# Mutating a nanobody against a DUF3396 protein

The target was a DUF3396 domain-containing protein from Cystobacterineae, possibly one domain of a longer chain. Its binding site ran from a helix through a loop into a strand, with another helix alongside. Every structure and every effect on binding described here was predicted by computation, not measured.

Target sequence: MDGAGWAHIRSQMQGSSPIIILKDDPAGASPYRFEYFGKDLEAPFFIDNPHAVCALEFWLPTGFLEERGPARVRELALALAAPLPFNSGHVSLSLNALHQLAGVSDELRQLRLRYPGLDVHALGHLGLHIGTRIRGPHWVTFLGPPVLGELGGVPGLSSRLISPDISVQPLDAERALVTLGEWPEAGDTTRGLTLPLHRELARVLEPWLYHEPPLRDPVANADTLRWERRFLD

Starting nanobody: EVQLVESGGGLVQPGGSLTLSCAASGFSSSKYAMAWYRQAPGKKRELVAGIYDDGSTEYMDSVKGRFTISRDNAKNSVYLQMNSLRAEDTAVYYCATNSYSGNETEFVWGQGTLVTVSS

Folding the sequences together gives this model.
Amino acid sequence: MDGAGWAHIRSQMQGSSPIIILKDDPAGASPYRFEYFGKDLEAPFFIDNPHAVCALEFWLPTGFLEERGPARVRELALALAAPLPFNSGHVSLSLNALHQLAGVSDELRQLRLRYPGLDVHALGHLGLHIGTRIRGPHWVTFLGPPVLGELGGVPGLSSRLISPDISVQPLDAERALVTLGEWPEAGDTTRGLTLPLHRELARVLEPWLYHEPPLRDPVANADTLRWERRFLD
Amino acid sequence: EVQLVESGGGLVQPGGSLTLSCAASGFSSSKYAMAWYRQAPGKKRELVAGIYDDGSTEYMDSVKGRFTISRDNAKNSVYLQMNSLRAEDTAVYYCATNSYSGNETEFVWGQGTLVTVSS
């Protein structure tokens, strides 16, 4: 990042809805990417939306995971998240796709039903609707206020878990990080790869899981409901 | 000190029954999810059954309808009733829970009890 890049970021942060997108490949699907969707939550546009939040995401290529290992990915995610007053967050395998292209949304809906461990989302949309709910479970789930407190903190959460492969690491009195096994996994419903750790955590988190607003397309809406309950069925 | 002590293992014929017990000490087990795991020779340790703080239960597919997990809060104990035992149920069975103290979590295992199903 050079000095002109920092001046641009500072200018965007002065607005009521800053949007910052940094890419290593401007031609489209960038393997290294950062997105931030900020909001002045007291501004007139947002004051009547109790579900609007600031949101950010980092994208890393699978080569980073393969070369540096899952522990390094988790360490990086923790380092990036720890200074943030997050309500929730996660680290997951994901698909890098352009959601606005015709036909892509249909294919993505089918892929996430087959591969329940993958995350597919639009960050800007999510930031308008998720509030303090959890989009999960995922390989790594960040839990903060109010959900971690409503679970009974780390002691309450830990007492509801029975797998030694689920790790709960407190960050401070109000925030924790949950890890599901050593490696992120996509699963595969056609091969019976059901992700039992994800299912265990989903049972605990069920009252706090995020649900998409109803979609106009009945097929897309039904697929979304099926996906949301993919670890609870 | 959190401790789990299993008992009730032994040799049984196919189709027979056993009840495993897990006595907990050093904490109130009623506030914790409790689990039975098993490990057969040369195999990974696997979840057999779990009982959660709200009383709900979970079973691996191959034992559903044959095994029942239960707890007795007055005795601070958890049980595994195993019916219609098969040779493939032969394993060391472990009681387990997720303990929290000193701002850290620690998964706690019992010593294990051997179940052998053989004709």
């Amino acid at each position: 990042m050079d000095g002109a890049g920092w001046a641009h970021i500072r200018s965007q942060m002065q607005g009521s809805s800053p949007i910052i997108i940094l890419k290593d490949d401007p031609a489209g699907a960038s393997p290294y990417r950062f997105e931030y969707f900020g909001k002045d939550l007291e501004a007139p546009f947002f004051i009547d939306n109790p579900h609007a939040v600031c949101a950010l995401e980092f994208w890393l290529p699978t080569g980073f995971l393969e070369e540096r290992g899952p522990a390094r990915v988790r360490e990086l995610a923790l380092a990036l998240a720890a200074p943030l007053p997050f309500n929730s967050g996660h680290v997951s395998l994901s698909l890098n796709a352009l959601h606005q292209l015709a036909g892509v949304s249909d294919e993505l809906r089918q892929l996430r039903l087959r591969y329940p461990g993958l995350d597919v989302h639009a960050l800007g949309h999510l930031g308008l609707h998720i509030g303090t709910r959890i989009r999960g479970p995922h390989w790594v789930t960040f839990l903060g206020p109010p959900v971690l407190g409503e679970l009974g903190g780390v002691p309450g959460l830990s007492s509801r878990l029975i797998s030694p492969d689920i790790s709960v690491q407190p960050l401070d009195a109000e925030r924790a990080l949950v890890t599901l096994g050593e490696w992120p996994e996509a699963g595969d419903t056609t091969r019976g790869l059901t992700l039992p750790l994800h299912r265990e955590l989903a049972r605990v988190l069920e009252p706090w899981l995020y649900h998409e607003p109803p979609l106009r397309d009945p097929v897309a809406n039904a697929d979304t409901l099926r996906w949301e309950r993919r670890f609870l069925d | 000190e959190v401790q789990l002590v299993e008992s009730g293992g032994g040799l049984v014929q196919p189709g027979g029954s056993l009840t495993l017990s897990c006595a907990a000490s050093g904490f109130s087990s009623s506030k914790y999810a409790m689990a039975w795991y098993r490990q057969a020779p040369g195999k990974k340790r696997e979840l057999v059954a779990g009982i959660y703080d709200d009383g709900s239960t979970e079973y691996m597919d191959s034992v559903k309808g044959r095994f029942t997990i239960s707890r007795d809060n007055a005795k601070n104990s958890v049980y595994l009733q195993m019916n219609s035992l098969r040779a493939e149920d032969t394993a060391v069975y472990y009681c387990a829970t997720n303990s929290y103290s000193g701002n850290e979590t620690e998964f706690v295992w019992g010593q294990g009890t051997l179940v052998t199903v053989s004709s």

Numbering is sequential along each chain and follows no antibody scheme. In the starting model, the nanobody's Ala35, Leu47, Tyr52 and Phe107 surrounded target Ile162, while its Tyr37, Phe107 and Trp109 met target Pro164. Each design was compared with its parent, the best design up to that point. All mutations were in the nanobody.

## K31I+T105V

K31I+T105V was predicted to bind more weakly. In the parent, CDR1 Lys31 grazed target Ser159, and CDR3 Thr105 hydrogen-bonded to the backbone of target Val168. Valine lacks the hydroxyl for that bond, but the mutant could not be placed reliably, so the cause stayed open.

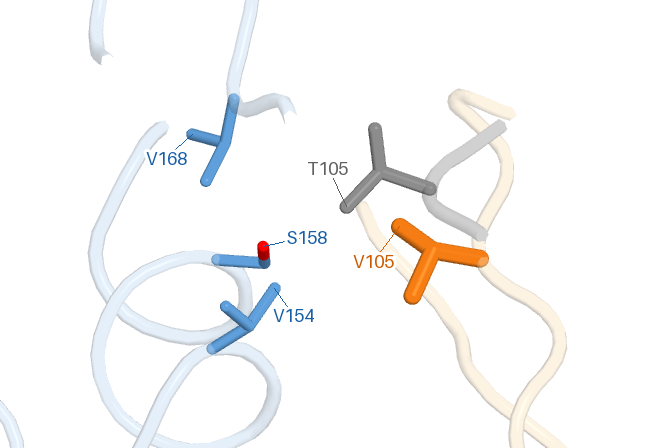
T105V overlaid on the parent's pose near target Val154, Ser158 and Val168, with the old side chain gray, the new one orange and target residues blue. The close-ups each come from a single predicted structure, whose polar contacts are dashed; the discussion ignores those that don't recur across predictions.

## N103G+E106K

Predicted binding improved with N103G+E106K, which became the parent. In CDR3, position 103 only brushed target Pro170 before and after, and neither residue at 106 held a steady contact. The contacts did not explain the gain, though loop flexibility or charge may have contributed.

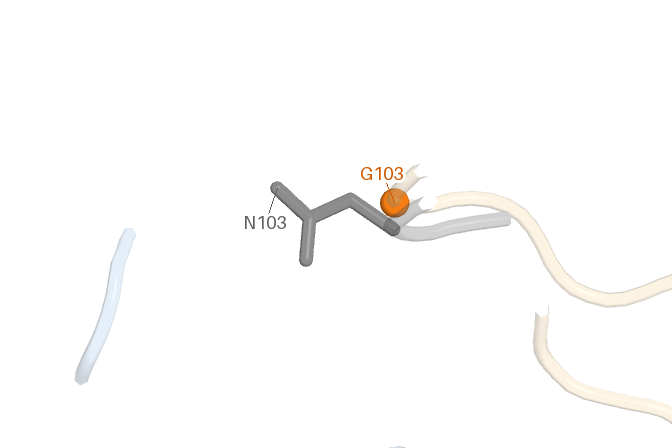
N103G, with no target residue near enough to be drawn.

## Y52E+E58R

Y52E+E58R was computed to be strongly unfavorable. In the parent's CDR2, Tyr52 lay against target Ile162 and Arg203, and Glu58 just reached that isoleucine. The mutant gave no trustworthy pose. Losing the ring and bringing a positive charge near target Arg203 were both plausible costs.

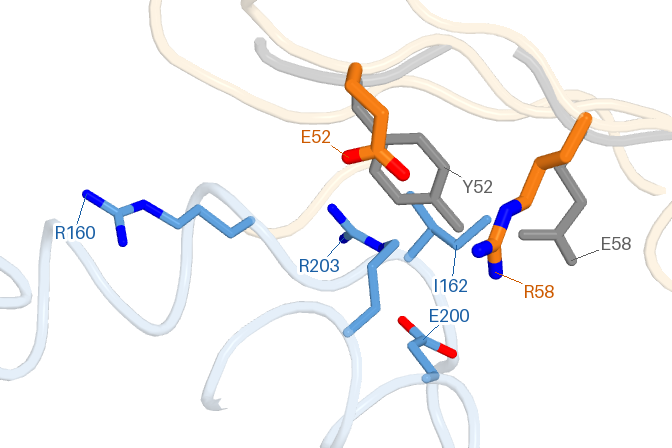
Y52E+E58R overlaid on the parent's pose, with target Arg160, Ile162, Glu200 and Arg203.

## Y52H+G103H

With Y52H+G103H, predicted binding fell sharply, and the binding geometry was uncertain. The smaller histidine may have covered target Ile162 and Arg203 less well than nanobody Tyr52. Replacing Gly103, which skimmed target Pro170, could also have restricted CDR3.

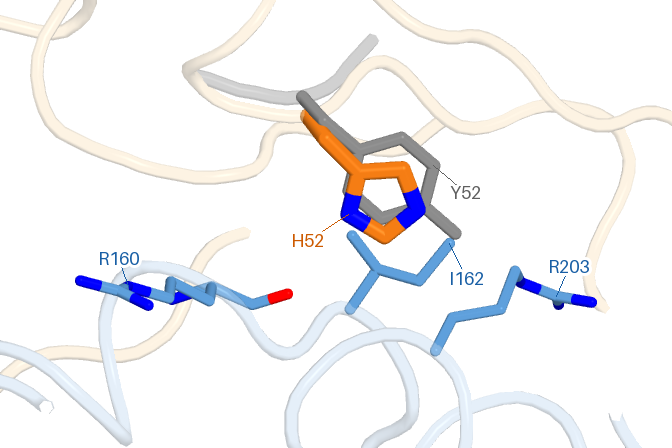
Y52H beside target Arg160, Ile162 and Arg203.

## N98L+T105M

N98L+T105M was predicted to bind much more weakly. The parent's Asn98 and Thr105 hydrogen-bonded to the target backbone at Ser158 and Val168, respectively, and packed against those residues. Neither hydrophobic replacement could be expected to keep such a bond, although no dependable model showed what happened instead.

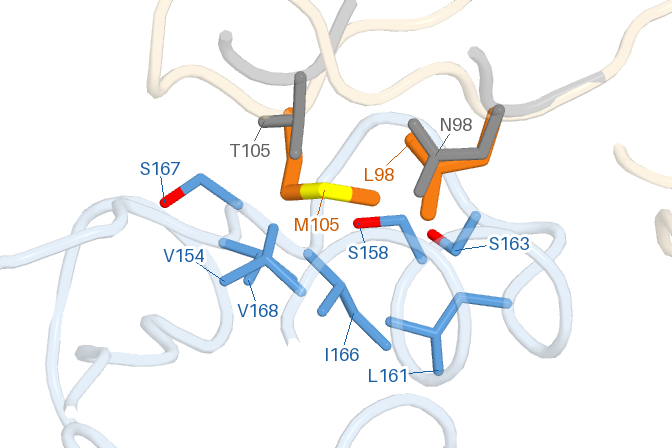
N98L+T105M overlaid on the parent's pose, with target residues including Ser158, Leu161 and Val168.

## N98R+Y100F

N98R+Y100F reduced predicted binding. Nanobody Asn98 had bonded to the backbone of target Ser158, and Tyr100 had rested on target Val154 and Pro155. The new contacts could not be established. Arginine's length and charge made it the more drastic change, but the lost tyrosine hydroxyl may also have mattered.

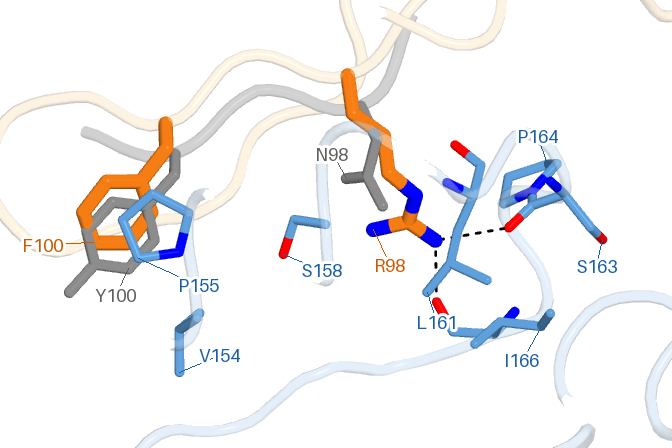
N98R+Y100F with target residues including Val154, Pro155 and Ser158.

## D53T+G103Y

The computed effect of D53T+G103Y was unfavorable. The parent's Asp53 formed a salt bridge with target Arg160, whereas neutral threonine made only glancing contact with target Ser159 and Arg160. Tyrosine at 103 stayed as marginal to target Pro170 as glycine had been, apparently offering nothing to offset the lost charge pair.

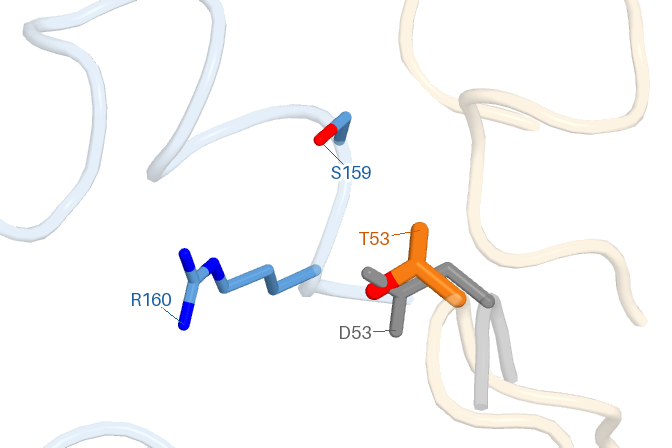
D53T next to target Ser159 and Arg160.

## S29F+Y32N

S29F+Y32N was predicted to bind more tightly and was carried forward. In CDR1, position 29 had no stable target contact either way, and Asn32 sat against target Ser159 as tyrosine had.

The contacts shifted elsewhere. Nanobody Glu58 gained packing with target Ile162 and a salt bridge to target Arg203, while nanobody Thr105 traded its bond to the target's Val168 backbone for one to Ser158. This suggested an indirect benefit, which could not be assigned to either mutation.

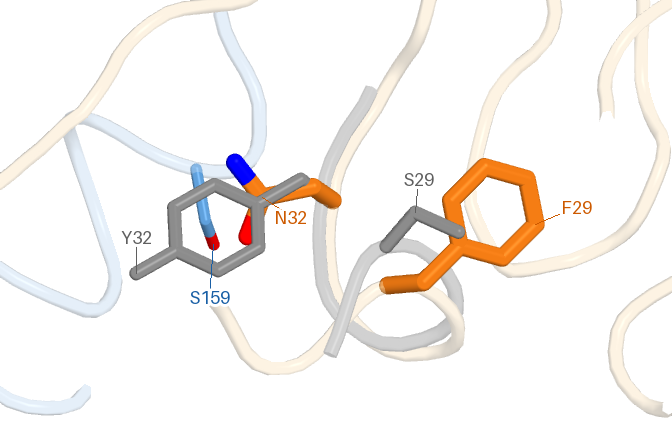
S29F+Y32N shown with target Ser159.

## S28T+T105V

Predicted binding improved greatly with S28T+T105V, making it the new parent. Position 28 made no lasting target contact in either form. Nanobody Val105 gave up threonine's hydrogen bond to target Ser158 and packed against both that serine and target Val168.

Valine is nearly threonine's shape but nonpolar, which plausibly suited a spot beside another valine. T105V had also been in the unfavorable K31I+T105V design, however, so the partner mutation or the background evidently mattered.

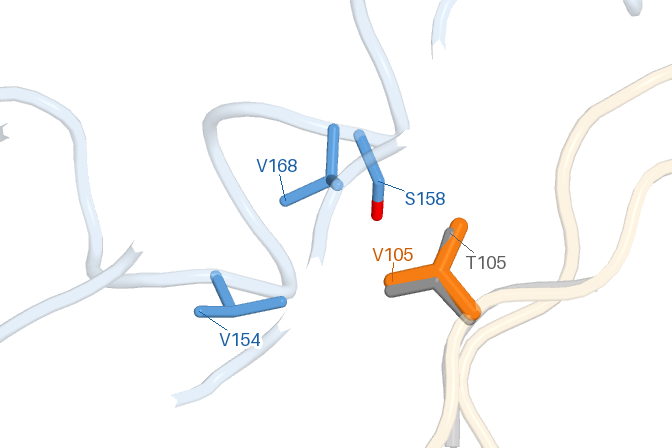
T105V among target Val154, Ser158 and Val168.

## Y52E+E58K

Y52E+E58K was predicted to bind more weakly. Nanobody Glu52 lost tyrosine's packing against target Ile162 and scarcely reached target Arg160. Lys58 still leaned on the isoleucine as glutamate had, which pointed to the missing ring as the likelier cost.

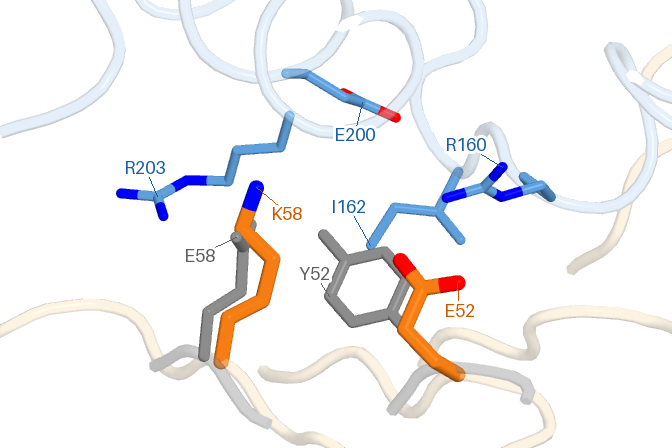
Y52E+E58K with target Arg160, Ile162, Glu200 and Arg203.

## Y52L+N98H

Y52L+N98H greatly reduced predicted binding. Nanobody Leu52 kept contact with target Ile162. Asn98 had bonded to the target backbone at Ser158 and Leu161; histidine bonded at Leu161 and Ser163 and touched more of the loop. Meanwhile, nanobody Ala35 and Phe107 lost target Ile162, and Phe107 also lost target Ser163. The larger residue at 98 may have displaced its neighbors.

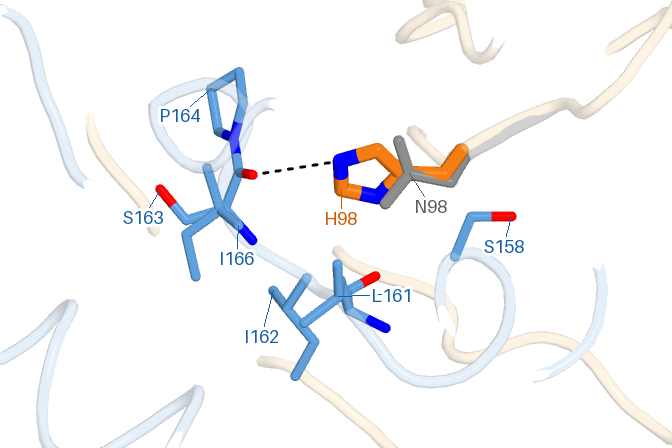
N98H with target residues including Ser158, Leu161, Ile162 and Ser163.

## M34G+E58H

M34G+E58H was computed to be highly unfavorable. Nanobody His58 lost glutamate's packing against target Ile162, while position 34 remained at that residue's fringe. The backbone hydrogen bond from nanobody Lys31 to target Ser159 also disappeared. Met34 usually points into a nanobody's core, so glycine may have loosened the support for CDR1.

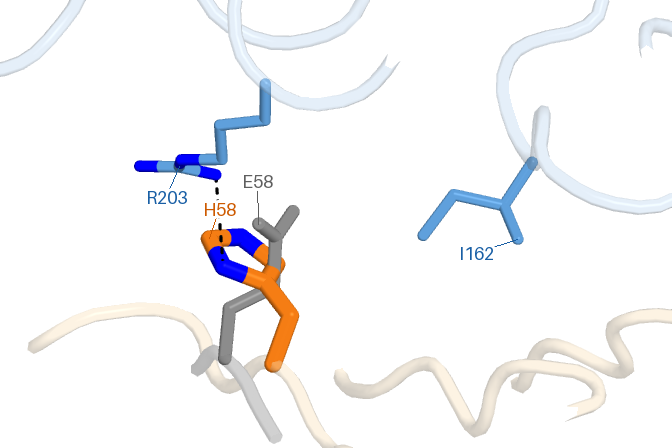
E58H near target Ile162 and Arg203.

## N98Y+G103T

Much weaker binding was predicted for N98Y+G103T. Nanobody Tyr98 spread over target Ser158, Leu161, Ile162 and Ser163, and the hydrogen bonds to the target backbone moved from Ser158 and Leu161 to Ser163 and Ile166. Thr103, like glycine, only grazed target Pro170. As with histidine at 98, broader contact seemed a poor substitute for asparagine's compact fit.

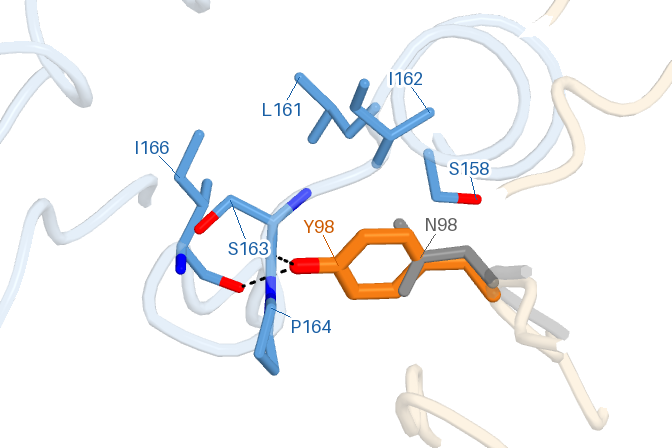
N98Y with target residues including Ser158, Leu161, Ser163 and Ile166.

## K31L+N32H

K31L+N32H left predicted binding essentially unchanged, and the parent was retained. Position 31 still bonded to target Ser159 through its backbone, which needs no particular side chain. Nanobody His32 packed against the same serine, as asparagine had.

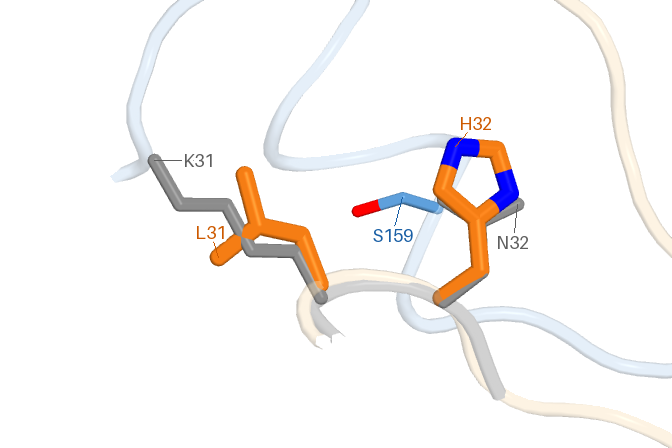
K31L+N32H beside target Ser159.

## N32S+F107M

Predicted binding dropped steeply with N32S+F107M. The parent's Phe107 covered target Ile162, Ser163 and Pro164, but methionine only skimmed the isoleucine and proline. Nanobody Ser32 likewise kept little contact with target Ser159.

Elsewhere, nanobody Glu58 lost target Ile162 and Trp109 lost target Pro164. New packing of Tyr52 against target Glu200 and a salt bridge from Asp53 to target Arg160 did not compensate. A flexible chain probably supported this patch less well than a flat ring.

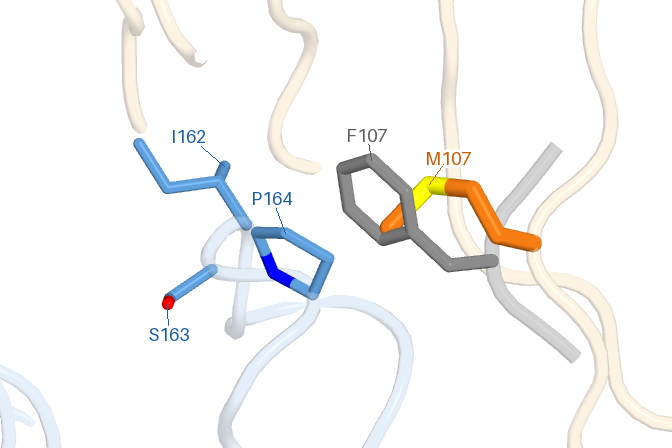
F107M facing target Ile162, Ser163 and Pro164.

## Y52F+Y100K

Y52F+Y100K was predicted to bind far more weakly, and no reliable complex emerged. Phenylalanine preserved the ring that had met target Ile162, whereas lysine put a charge where nanobody Tyr100 had covered nonpolar target Val154 and Pro155. The latter looked more disruptive, but the two were not separated.

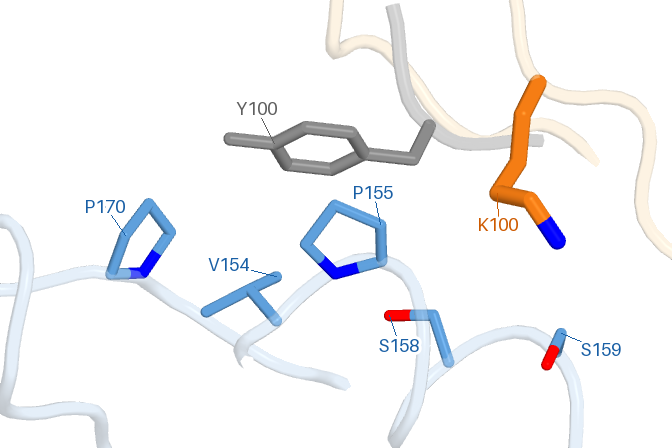
Y100K with target residues including Val154, Pro155 and Pro170.

## Y52F+F107I

Y52F+F107I was computed to be very unfavorable. Nanobody Phe52 kept target Ile162 and added Glu200 and Arg203, but Ile107 held only target Pro164, losing Ile162 and Ser163. Nanobody Ala33 gained contact with target Ile162 as Ala35 and Glu58 lost it, and Trp109 came off target Pro164. The resemblance to the F107M design suggested that the ring at 107 organized the surrounding packing.

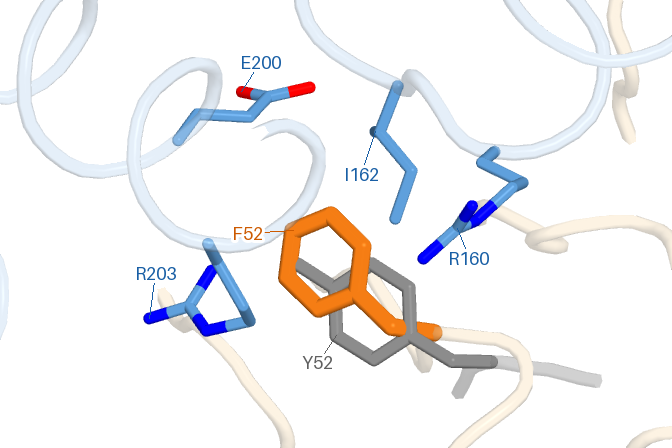
Y52F among target Arg160, Ile162, Glu200 and Arg203.

## The final design: S28T+S29F+Y32N+N103G+T105V+E106K

The best design combined N103G+E106K, S29F+Y32N and S28T+T105V. It was predicted to bind far more tightly than the starting nanobody, and its interface was modelled with confidence.

Final sequence: EVQLVESGGGLVQPGGSLTLSCAASGFTFSKNAMAWYRQAPGKKRELVAGIYDDGSTEYMDSVKGRFTISRDNAKNSVYLQMNSLRAEDTAVYYCATNSYSGGEVKFVWGQGTLVTVSS

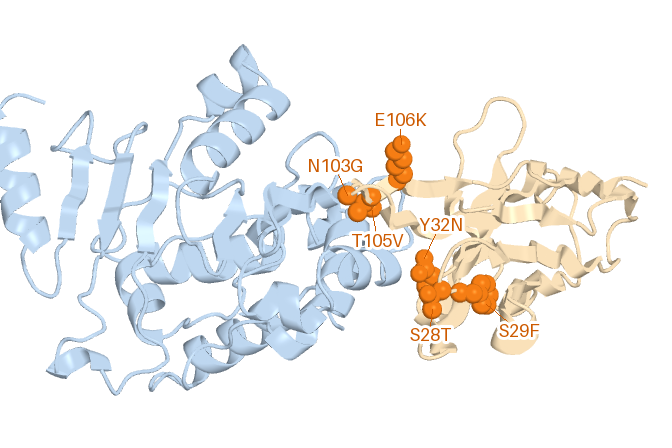
The final complex, with the target pale blue, the nanobody pale orange and side chains that differ from the start as orange spheres.

## What this target wants from a binder

The predictions favored a largely nonpolar cradle for target Ile162 and Pro164, built from nanobody Ala35, Tyr37, Leu47, Tyr52, Phe107 and Trp109, with Glu58 alongside. Hydrogen bonds from the nanobody's Ala33 backbone, Tyr37 and compact Asn98 secured the target backbone. Tyrosine at 100 covered target Val154 and Pro155, and a small nonpolar valine at 105 suited target Val168 in the final background. Nanobody positions 31 and 32 tolerated some variety.

The predictions disfavored designs that replaced Tyr52, Asn98, Tyr100 or Phe107, put a basic residue or histidine at 58, or carried D53T or M34G. Extra contacts at one position were no guarantee of improvement, especially when packing around target Ile162 was lost. Because the mutations came in pairs, these preferences for individual positions remain inferences.